# Fitting a Minibinder to the Ribonuclease P Protein

A surface rich in arginine and lysine poses a chemical problem: its charged groups are well served by water, and a binder must offer them something as good while also fitting the nonpolar patches between them. The target here is the protein component of ribonuclease P from Pseudomonadota, and the binder has 71 residues.

Target sequence: MSSRPGVDQRFLDAYRLRKTDEYSSVFAFRRAFKGRFFIAHYRPNELGTARLGVVIAKKLAKRANVRNLLKRIVREQFRKARPALAHHDLVVRLHVPVKMATRAMINDDVVNLLGRFRE

Starting binder: QSLREILKEILYEQNKEEFEKYIKEVRENFDADDDDDDDGVKISDAYVAFMLDEKLSEKLDEILEKLGLNQ

This is the structural model for those sequences.
């Protein structure tokens, strides 16, 4: 564990998809893994790190605080996993309503989904 | 252009009112990462284009299945 303080697990702007063309590029690649609640669209990149965008349709999570919680869960799990992830641009998108889901169920789905990209 | 893409264009034009309503609903339901730059809400355009293509593909496949033309 002595090398753990040097491992950068922080979620920095460099690890986010921020531009429309970055999102378009991932969607146009037409590759995805489907989880219980989320779908991870992906495209390999040449940037030396995985990057993340999150999309949530309001119809599937109508309350803003719920949507913010979901984004935070996805970001936190991505931050933790990022050093071990294959170098892909990922768009994680909610595709199933969450009103019957617990936080633990959501967290487990995100962990399992990101696990598909571990090298 | 592929036959499939031509058929999707025709499907869109023949059902334009329905698909324009769908586009409006998708755009109104869009919520992306809060840290996104508000660059004229252009990320919603990428999402809308993707969702529209998915919807057209779904309806086209449904039609082809009913006609026995799917592969």
């Amino acid at each position: 564990m002595s090398s753990r303080p040097g491992v950068d697990q922080r979620f920095l702007d460099a690890y986010r998809l921020r531009k429309t063309d970055e999102y378009s590029s991932v969607f146009a690649f037409r590759r995805a893994f489907k989880g219980r609640f989320f779908i991870a669209h992906y495209r390999p990149n040449e940037l030396g790190t995985a990057r993340l965008g999150v999309v949530i349709a309001k119809k599937l999570a109508k309350r803003a605080n719920v949507r913010n919680l979901l984004k935070r869960i996805v970001r936190e799990q991505f931050r933790k996993a990022r050093p071990a992830l294959a170098h892909h641009d990922l768009v994680v998108r909610l595709h199933v309503p969450v009103k019957m889901a617990t936080r633990a169920m959501i967290n487990d789905d995100v962990v399992n989904l990101l696990g598909r990209f571990r090298e | 252009q592929s036959l499939r893409e031509i058929l999707k264009e025709i499907l869109y034009e023949q059902n334009k009112e329905e698909f324009e309503k769908y586009i409006k609903e998708v755009r109104e339901n869009f919520d992306a990462d809060d840290d996104d730059d508000d660059d004229g809400v252009k990320i919603s355009d990428a999402y809308v284009a993707f969702m529209l293509d998915e919807k057209l593909s779904e309806k086209l496949d449904e039609i082809l299945e009913k006609l026995g033309l799917n592969q």

All structures and outcomes are computed, from comparisons of predicted interfaces, and none is measured. Each variant is made from, and compared with, the incumbent, the best design so far.

## 1. Position 50

Q: The starting design has no reliably predicted pose, so its contacts are unknown. What follows from changing phenylalanine 50 to valine in the binder's second helix?

A: The variant is far more likely to bind, by the model, and becomes the incumbent. Val50 rests against target Phe27 and Arg30. A compact nonpolar group may fit where a ring is too bulky.

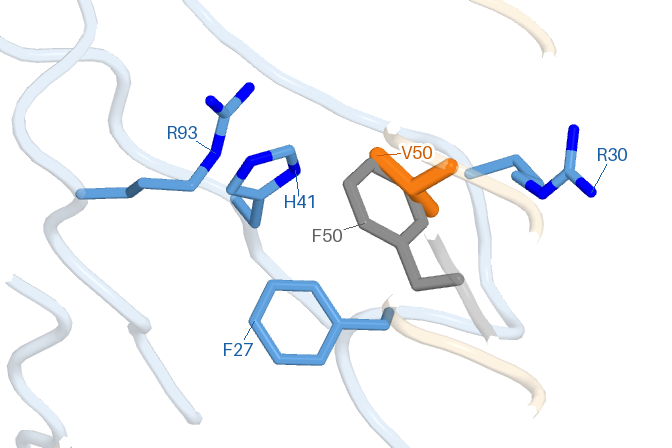
Phenylalanine 50 to valine near target Phe27, Arg30, His41 and Arg93, with the old side chain gray, the new one orange and target residues blue. Here and below, any dashes link polar atoms that lie close in one sampled model; the discussion ignores those that don't recur across predictions.

## 2. Position 30

Q: In the binder's loop, Phe30 lies against target Val55. How does phenylalanine 30 to threonine fare?

A: It ranks far lower, and the model can no longer place the binder with confidence. Threonine is probably too short and polar to cover Val55.

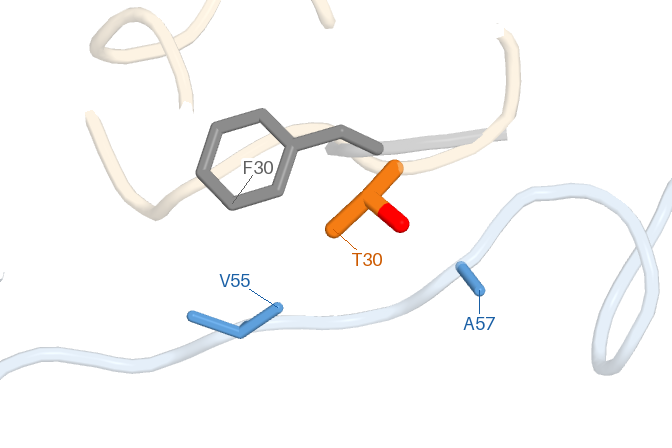
Phenylalanine 30 to threonine, with target Val55 and Ala57.

## 3. Position 44

Q: Binder loop residue Ser44 only grazes target Thr20 and Ser24. What is the effect of serine 44 to alanine?

A: Binding is far less likely, by the model, and no dependable pose emerges. Such light contacts do not explain this. The hydroxyl may help organize the start of the binder's second helix.

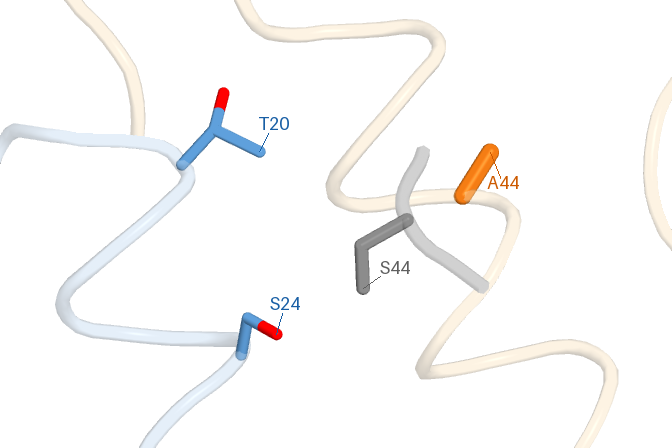
Serine 44 to alanine, laid onto the earlier design's pose, with target Thr20 and Ser24.

## 4. Position 34

Q: Asp34, in the binder's acidic loop, has no lasting target contact. Where does aspartate 34 to glycine rank?

A: It ranks higher and is carried forward. The Gly34 backbone hydrogen-bonds to target Arg16, and that of binder Asp33 to target Tyr23. Binder Asp35 switches its salt bridge from Arg16 to Arg18, while binder Val41 leaves target Lys19. Glycine's flexibility plausibly lets the loop settle differently.

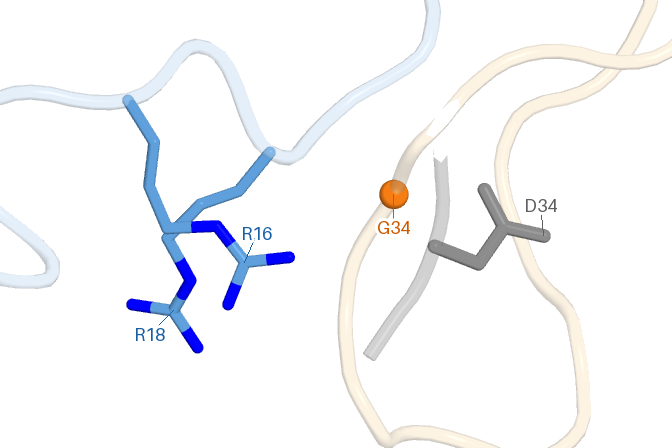
Aspartate 34 to glycine, with target Arg16 and Arg18.

## 5. Position 31

Q: Binder loop residue Asp31 pairs backbones with target Ile56, leans on Lys58 and Arg67, and forms salt bridges with Arg67 and Lys71. What does aspartate 31 to asparagine do?

A: The ranking is about level, so the incumbent stays. Asn31 keeps the Ile56 and Lys58 contacts and hydrogen-bonds to Lys71, suggesting that the charge is dispensable. Elsewhere, binder Val41 regains Lys19 and Gly34 loses its bond to Arg16.

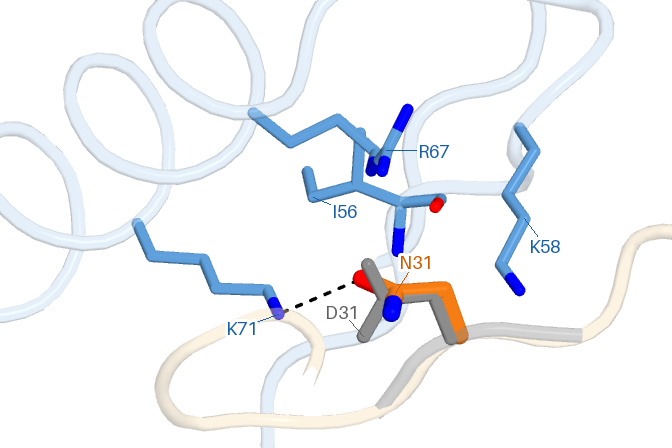
Aspartate 31 to asparagine, with target Ile56, Lys58, Arg67 and Lys71.

## 6. Position 54

Q: From the binder's second helix, Glu54 forms a salt bridge with target Arg93. How does glutamate 54 to aspartate compare?

A: This variant ranks lower. The salt bridge survives, so the contacts offer no explanation. Aspartate's poorer fit in helices is one possibility.

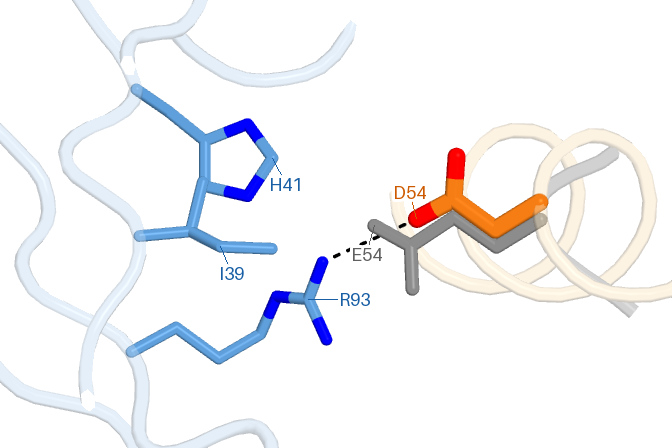
Glutamate 54 to aspartate, with target Ile39, His41 and Arg93.

## 7. Position 31

Q: Binder Asp31 sits among target Ile56, Lys58, Arg67 and Lys71. What comes of aspartate 31 to tyrosine?

A: By the model, it is less likely to bind. Tyr31 keeps the backbone pairing, touches Ile56 and Lys58, and hydrogen-bonds to Lys71, but loses Arg67. Binder Asn29 stops packing against Lys58, and new salt bridges from binder Asp33 and Asp35 do not compensate. A ring may suit this polar spot poorly.

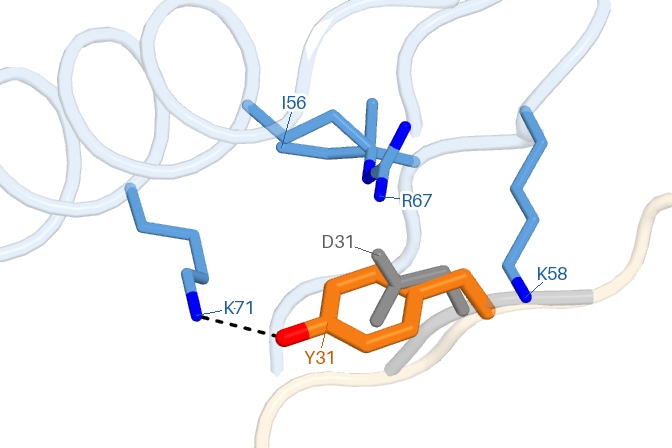
Aspartate 31 to tyrosine, with target Ile56, Lys58, Arg67 and Lys71.

## 8. Position 33

Q: Binder loop residue Asp33 hydrogen-bonds through its backbone to target Tyr23 and Val54, touches Val54 and Lys71, and forms a salt bridge with Arg75. What happens with aspartate 33 to tyrosine?

A: The variant ranks far lower. Tyr33 lies against Arg16 and Tyr23, with both hydrogen bonds and the salt bridge gone. Binder residues 31, 34 and 35 also lose contacts, so the bulky, neutral ring seems to dislodge the loop.

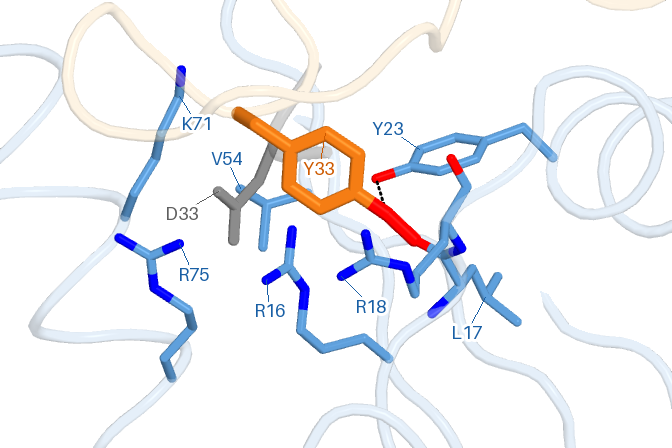
Aspartate 33 to tyrosine, with target Arg16, Leu17, Arg18, Tyr23, Val54, Lys71 and Arg75.

## 9. Position 43

Q: Ile43, in the binder's loop, makes no consistent target contact. How does isoleucine 43 to proline fare?

A: It is more likely to bind, by the model, and takes over as incumbent. Pro43 makes no consistent contact either, but binder Ser44 now packs against target Ser24, while binder Tyr47 leaves target Arg93. Proline may stiffen the approach to the second helix.

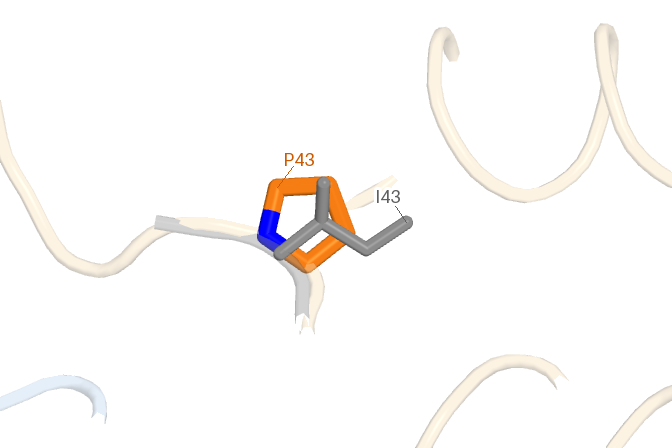
Isoleucine 43 to proline, with no target residue close enough to draw.

## 10. Position 31

Q: Binder Asp31 still forms salt bridges with target Arg67 and Lys71. What is the result of aspartate 31 to phenylalanine?

A: The substitution ranks lower. Phe31 keeps the backbone pairing and contacts Ile56, Lys58 and Arg67, but offers the charged groups no polar partner. Binder Asn29 again loses its packing against Lys58. Since tyrosine also falls short, aromatic bulk is the likely problem.

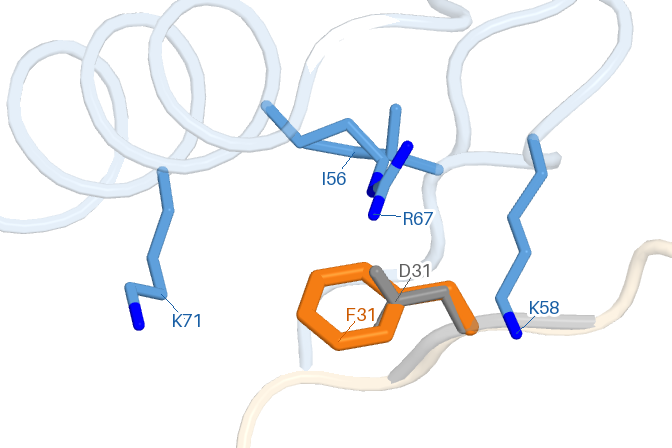
Aspartate 31 to phenylalanine, with target Ile56, Lys58, Arg67 and Lys71.

## 11. Position 30

Q: Binder Phe30 covers target Val55. Where does phenylalanine 30 to methionine land?

A: It ranks about the same and is not adopted. Met30 also covers Val55, though binder Ser44 loses its packing against Ser24. Taken with threonine, this suggests a need for a sizeable hydrophobic group, aromatic or otherwise.

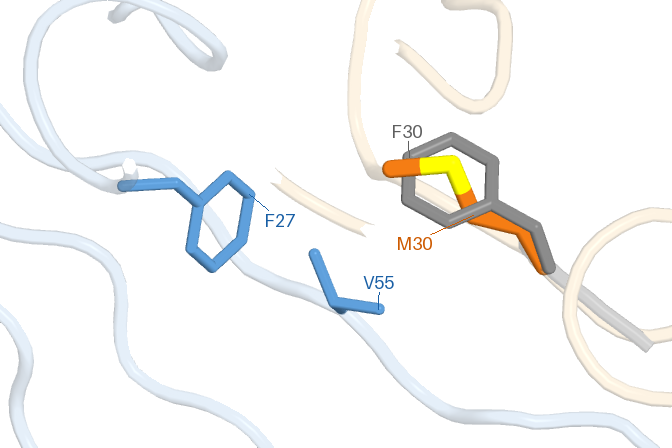
Phenylalanine 30 to methionine, with target Phe27 and Val55.

## 12. Position 31

Q: With Pro43 now present, binder Asp31 has the same partners: target Ile56, Lys58, Arg67 and Lys71. What does aspartate 31 to asparagine do in this background?

A: By the model, binding is about as likely as before, and Asp31 stays. Asn31 retains the backbone pairing, touches Lys58 and Arg67, and hydrogen-bonds to Lys71. A neutral amide again appears sufficient.

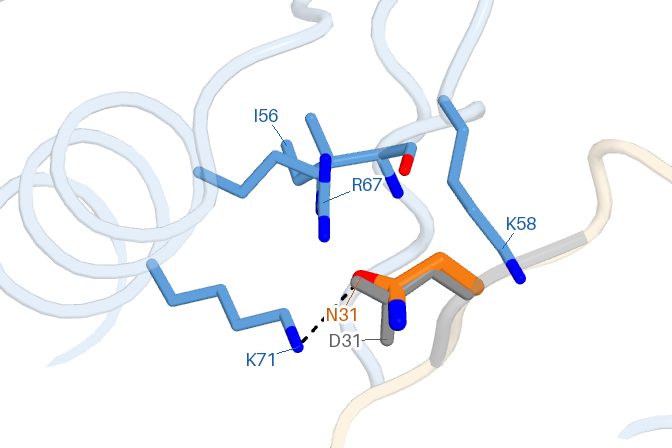
Aspartate 31 to asparagine, with target Ile56, Lys58, Arg67 and Lys71.

## 13. Position 33

Q: Binder Asp33 bonds to target Tyr23, Val54 and Arg75 and packs against Val54, Lys71 and Arg75. How does aspartate 33 to glutamate compare?

A: The two rank about equally, leaving the incumbent in place. Glu33 gives up the packing but keeps both backbone hydrogen bonds and the Arg75 salt bridge. Those polar links, which tyrosine loses, are probably what counts.

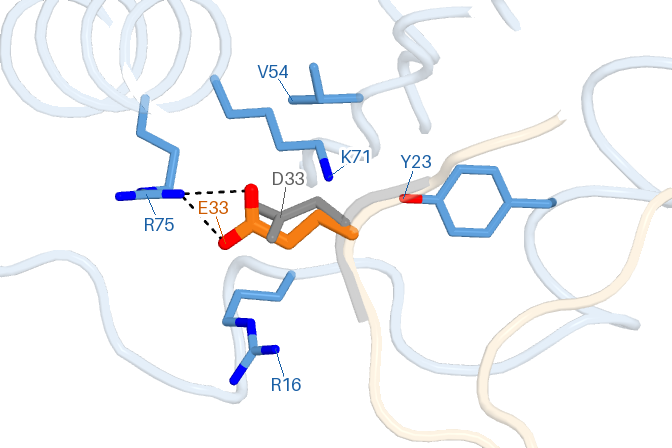
Aspartate 33 to glutamate, with target Arg16, Tyr23, Val54, Lys71 and Arg75.

## 14. Position 31

Q: The carboxylate of binder Asp31 engages target Arg67 and Lys71. What follows from aspartate 31 to glutamine?

A: The rank hardly moves, and the substitution is not kept. Gln31 hydrogen-bonds to both residues and preserves the backbone pairing, so a longer polar side chain seems acceptable. Binder Asn29 loses its Lys58 packing here too, so that loss alone cannot explain the aromatic results.

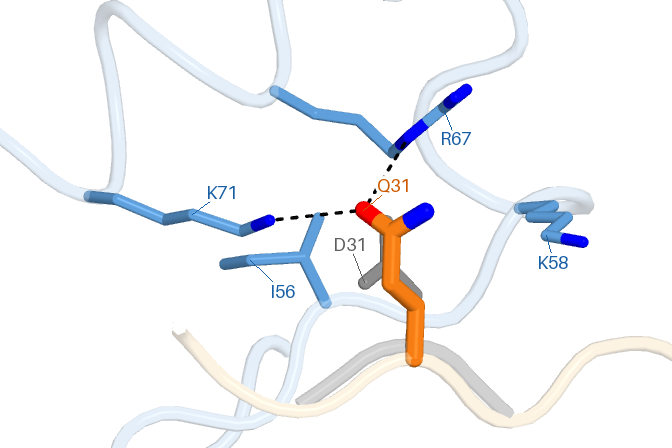
Aspartate 31 to glutamine, with target Ile56, Lys58, Arg67 and Lys71.

## 15. Position 7

Q: Leu7, in the binder's first helix, has no regular target contact. What is the effect of leucine 7 to methionine?

A: The variant ranks level with the incumbent, which stays. Met7 also lies off the interface, where a similar hydrophobic residue would be expected to change little.

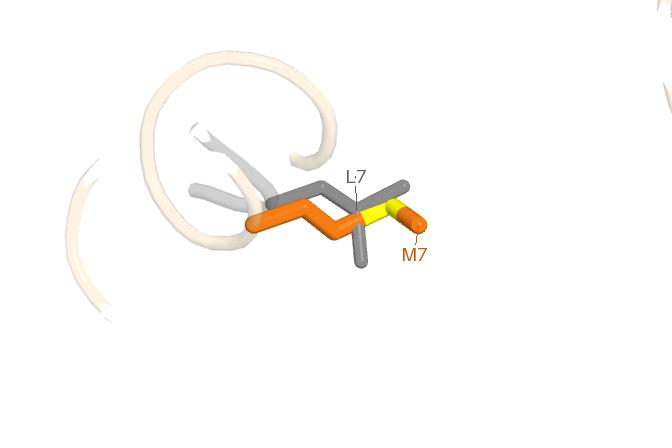
Leucine 7 to methionine, with no target residue close enough to draw.

## 16. Position 54

Q: Binder Glu54 pairs with target Arg93. What comes of glutamate 54 to alanine?

A: It is about as likely to bind, by the model, and Glu54 is retained. The salt bridge disappears, while binder Asp36 gains contact with target Lys19 and hydrogen bonds to Thr20. Either these compensate or the bridge matters little. Alanine and glutamate both favor helices, which may be why they outrank aspartate.

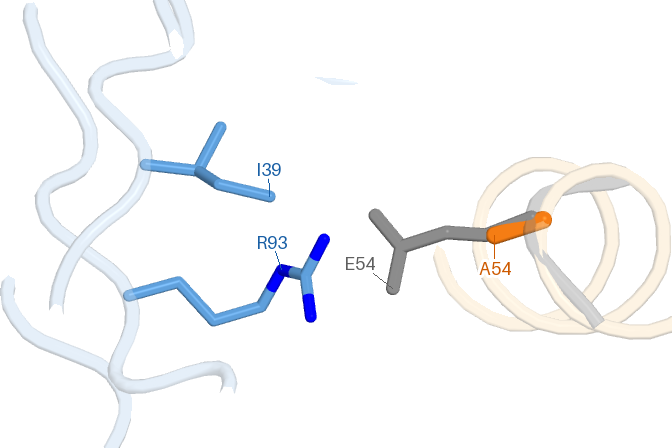
Glutamate 54 to alanine, with target Ile39 and Arg93.

## 17. Position 28

Q: Glu28, in the binder's first helix, just brushes target Lys58. How does glutamate 28 to asparagine fare?

A: The ranking is essentially unchanged, and the incumbent stands. Asn28 brushes Lys58 just as lightly, so the charge apparently adds little.

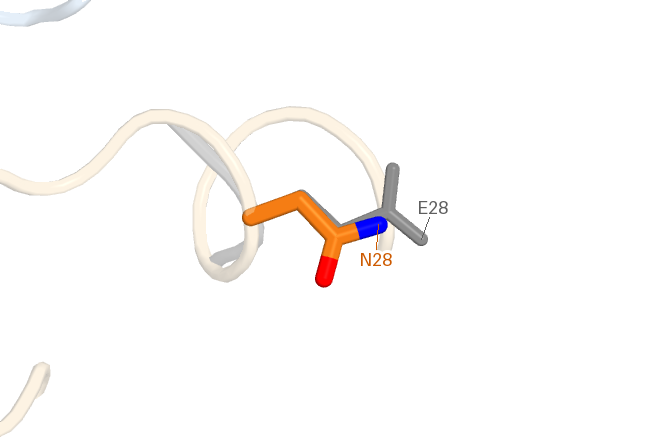
Glutamate 28 to asparagine, with no target residue close enough to draw.

## 18. Position 49

Q: Ala49, in the binder's second helix, scarcely reaches target Arg30. What happens with alanine 49 to aspartate?

A: The variant ranks about the same and is set aside. Asp49 remains marginal, though binder Asp53 gains a salt bridge with Arg30. That pair may be too exposed to water to matter.

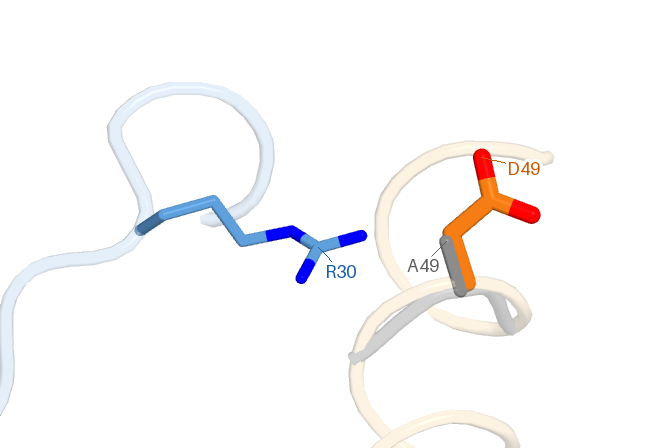
Alanine 49 to aspartate, with target Arg30.

## 19. Position 34

Q: In the incumbent, binder Gly34 only skims target Arg16 and Arg18. Where does glycine 34 to leucine rank?

A: It ranks lower. Leu34 contacts target Lys19 and Tyr23, and binder Asp33, Asp35 and Asp37 gain salt bridges. However, binder Asp33 loses Lys71, Val41 loses Tyr23, and Lys42 loses its backbone bond to Thr20. With aspartate also ranking below glycine, a side chain here may distort the loop.

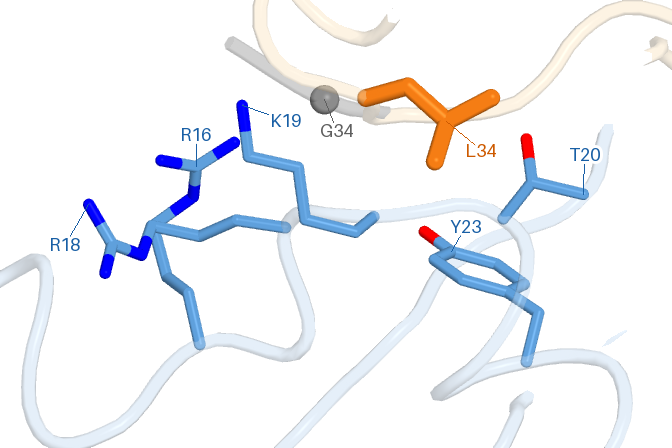
Glycine 34 to leucine, with target Arg16, Arg18, Lys19, Thr20 and Tyr23.

## The resulting design

The best design carries phenylalanine 50 to valine, aspartate 34 to glycine and isoleucine 43 to proline. It ranks far higher than the start and has a confidently predicted interface.

Final binder: QSLREILKEILYEQNKEEFEKYIKEVRENFDADGDDDDDGVKPSDAYVAVMLDEKLSEKLDEILEKLGLNQ

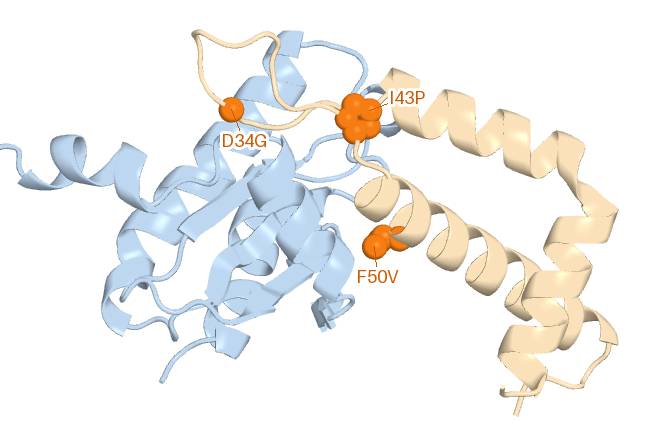
The whole final complex, with the target pale blue, the binder pale orange and side chains that differ from the start as orange spheres.

## What this target wants

The predictions favor a loop that pairs backbones with the target, through binder residues 29, 31 and 33 against target Lys58, Ile56 and Val54. Position 30 suits a large hydrophobic side chain over target Val55. Position 31 suits an acid or amide facing Arg67 and Lys71, and position 33 an acid reaching Arg75.

In the second helix, binder Ala46, Tyr47 and Val50 gather around target Phe27, with compact valine preferred to phenylalanine at 50. Away from the main contacts, the predictions favor glycine at 34, proline at 43 and serine at 44, possibly for shaping the loop.

They disfavor aromatic rings at 31 and 33, threonine at 30, leucine at 34, alanine at 44 and aspartate at 54. Despite the target's positive charge, additional salt bridges do not by themselves make predicted binding more likely.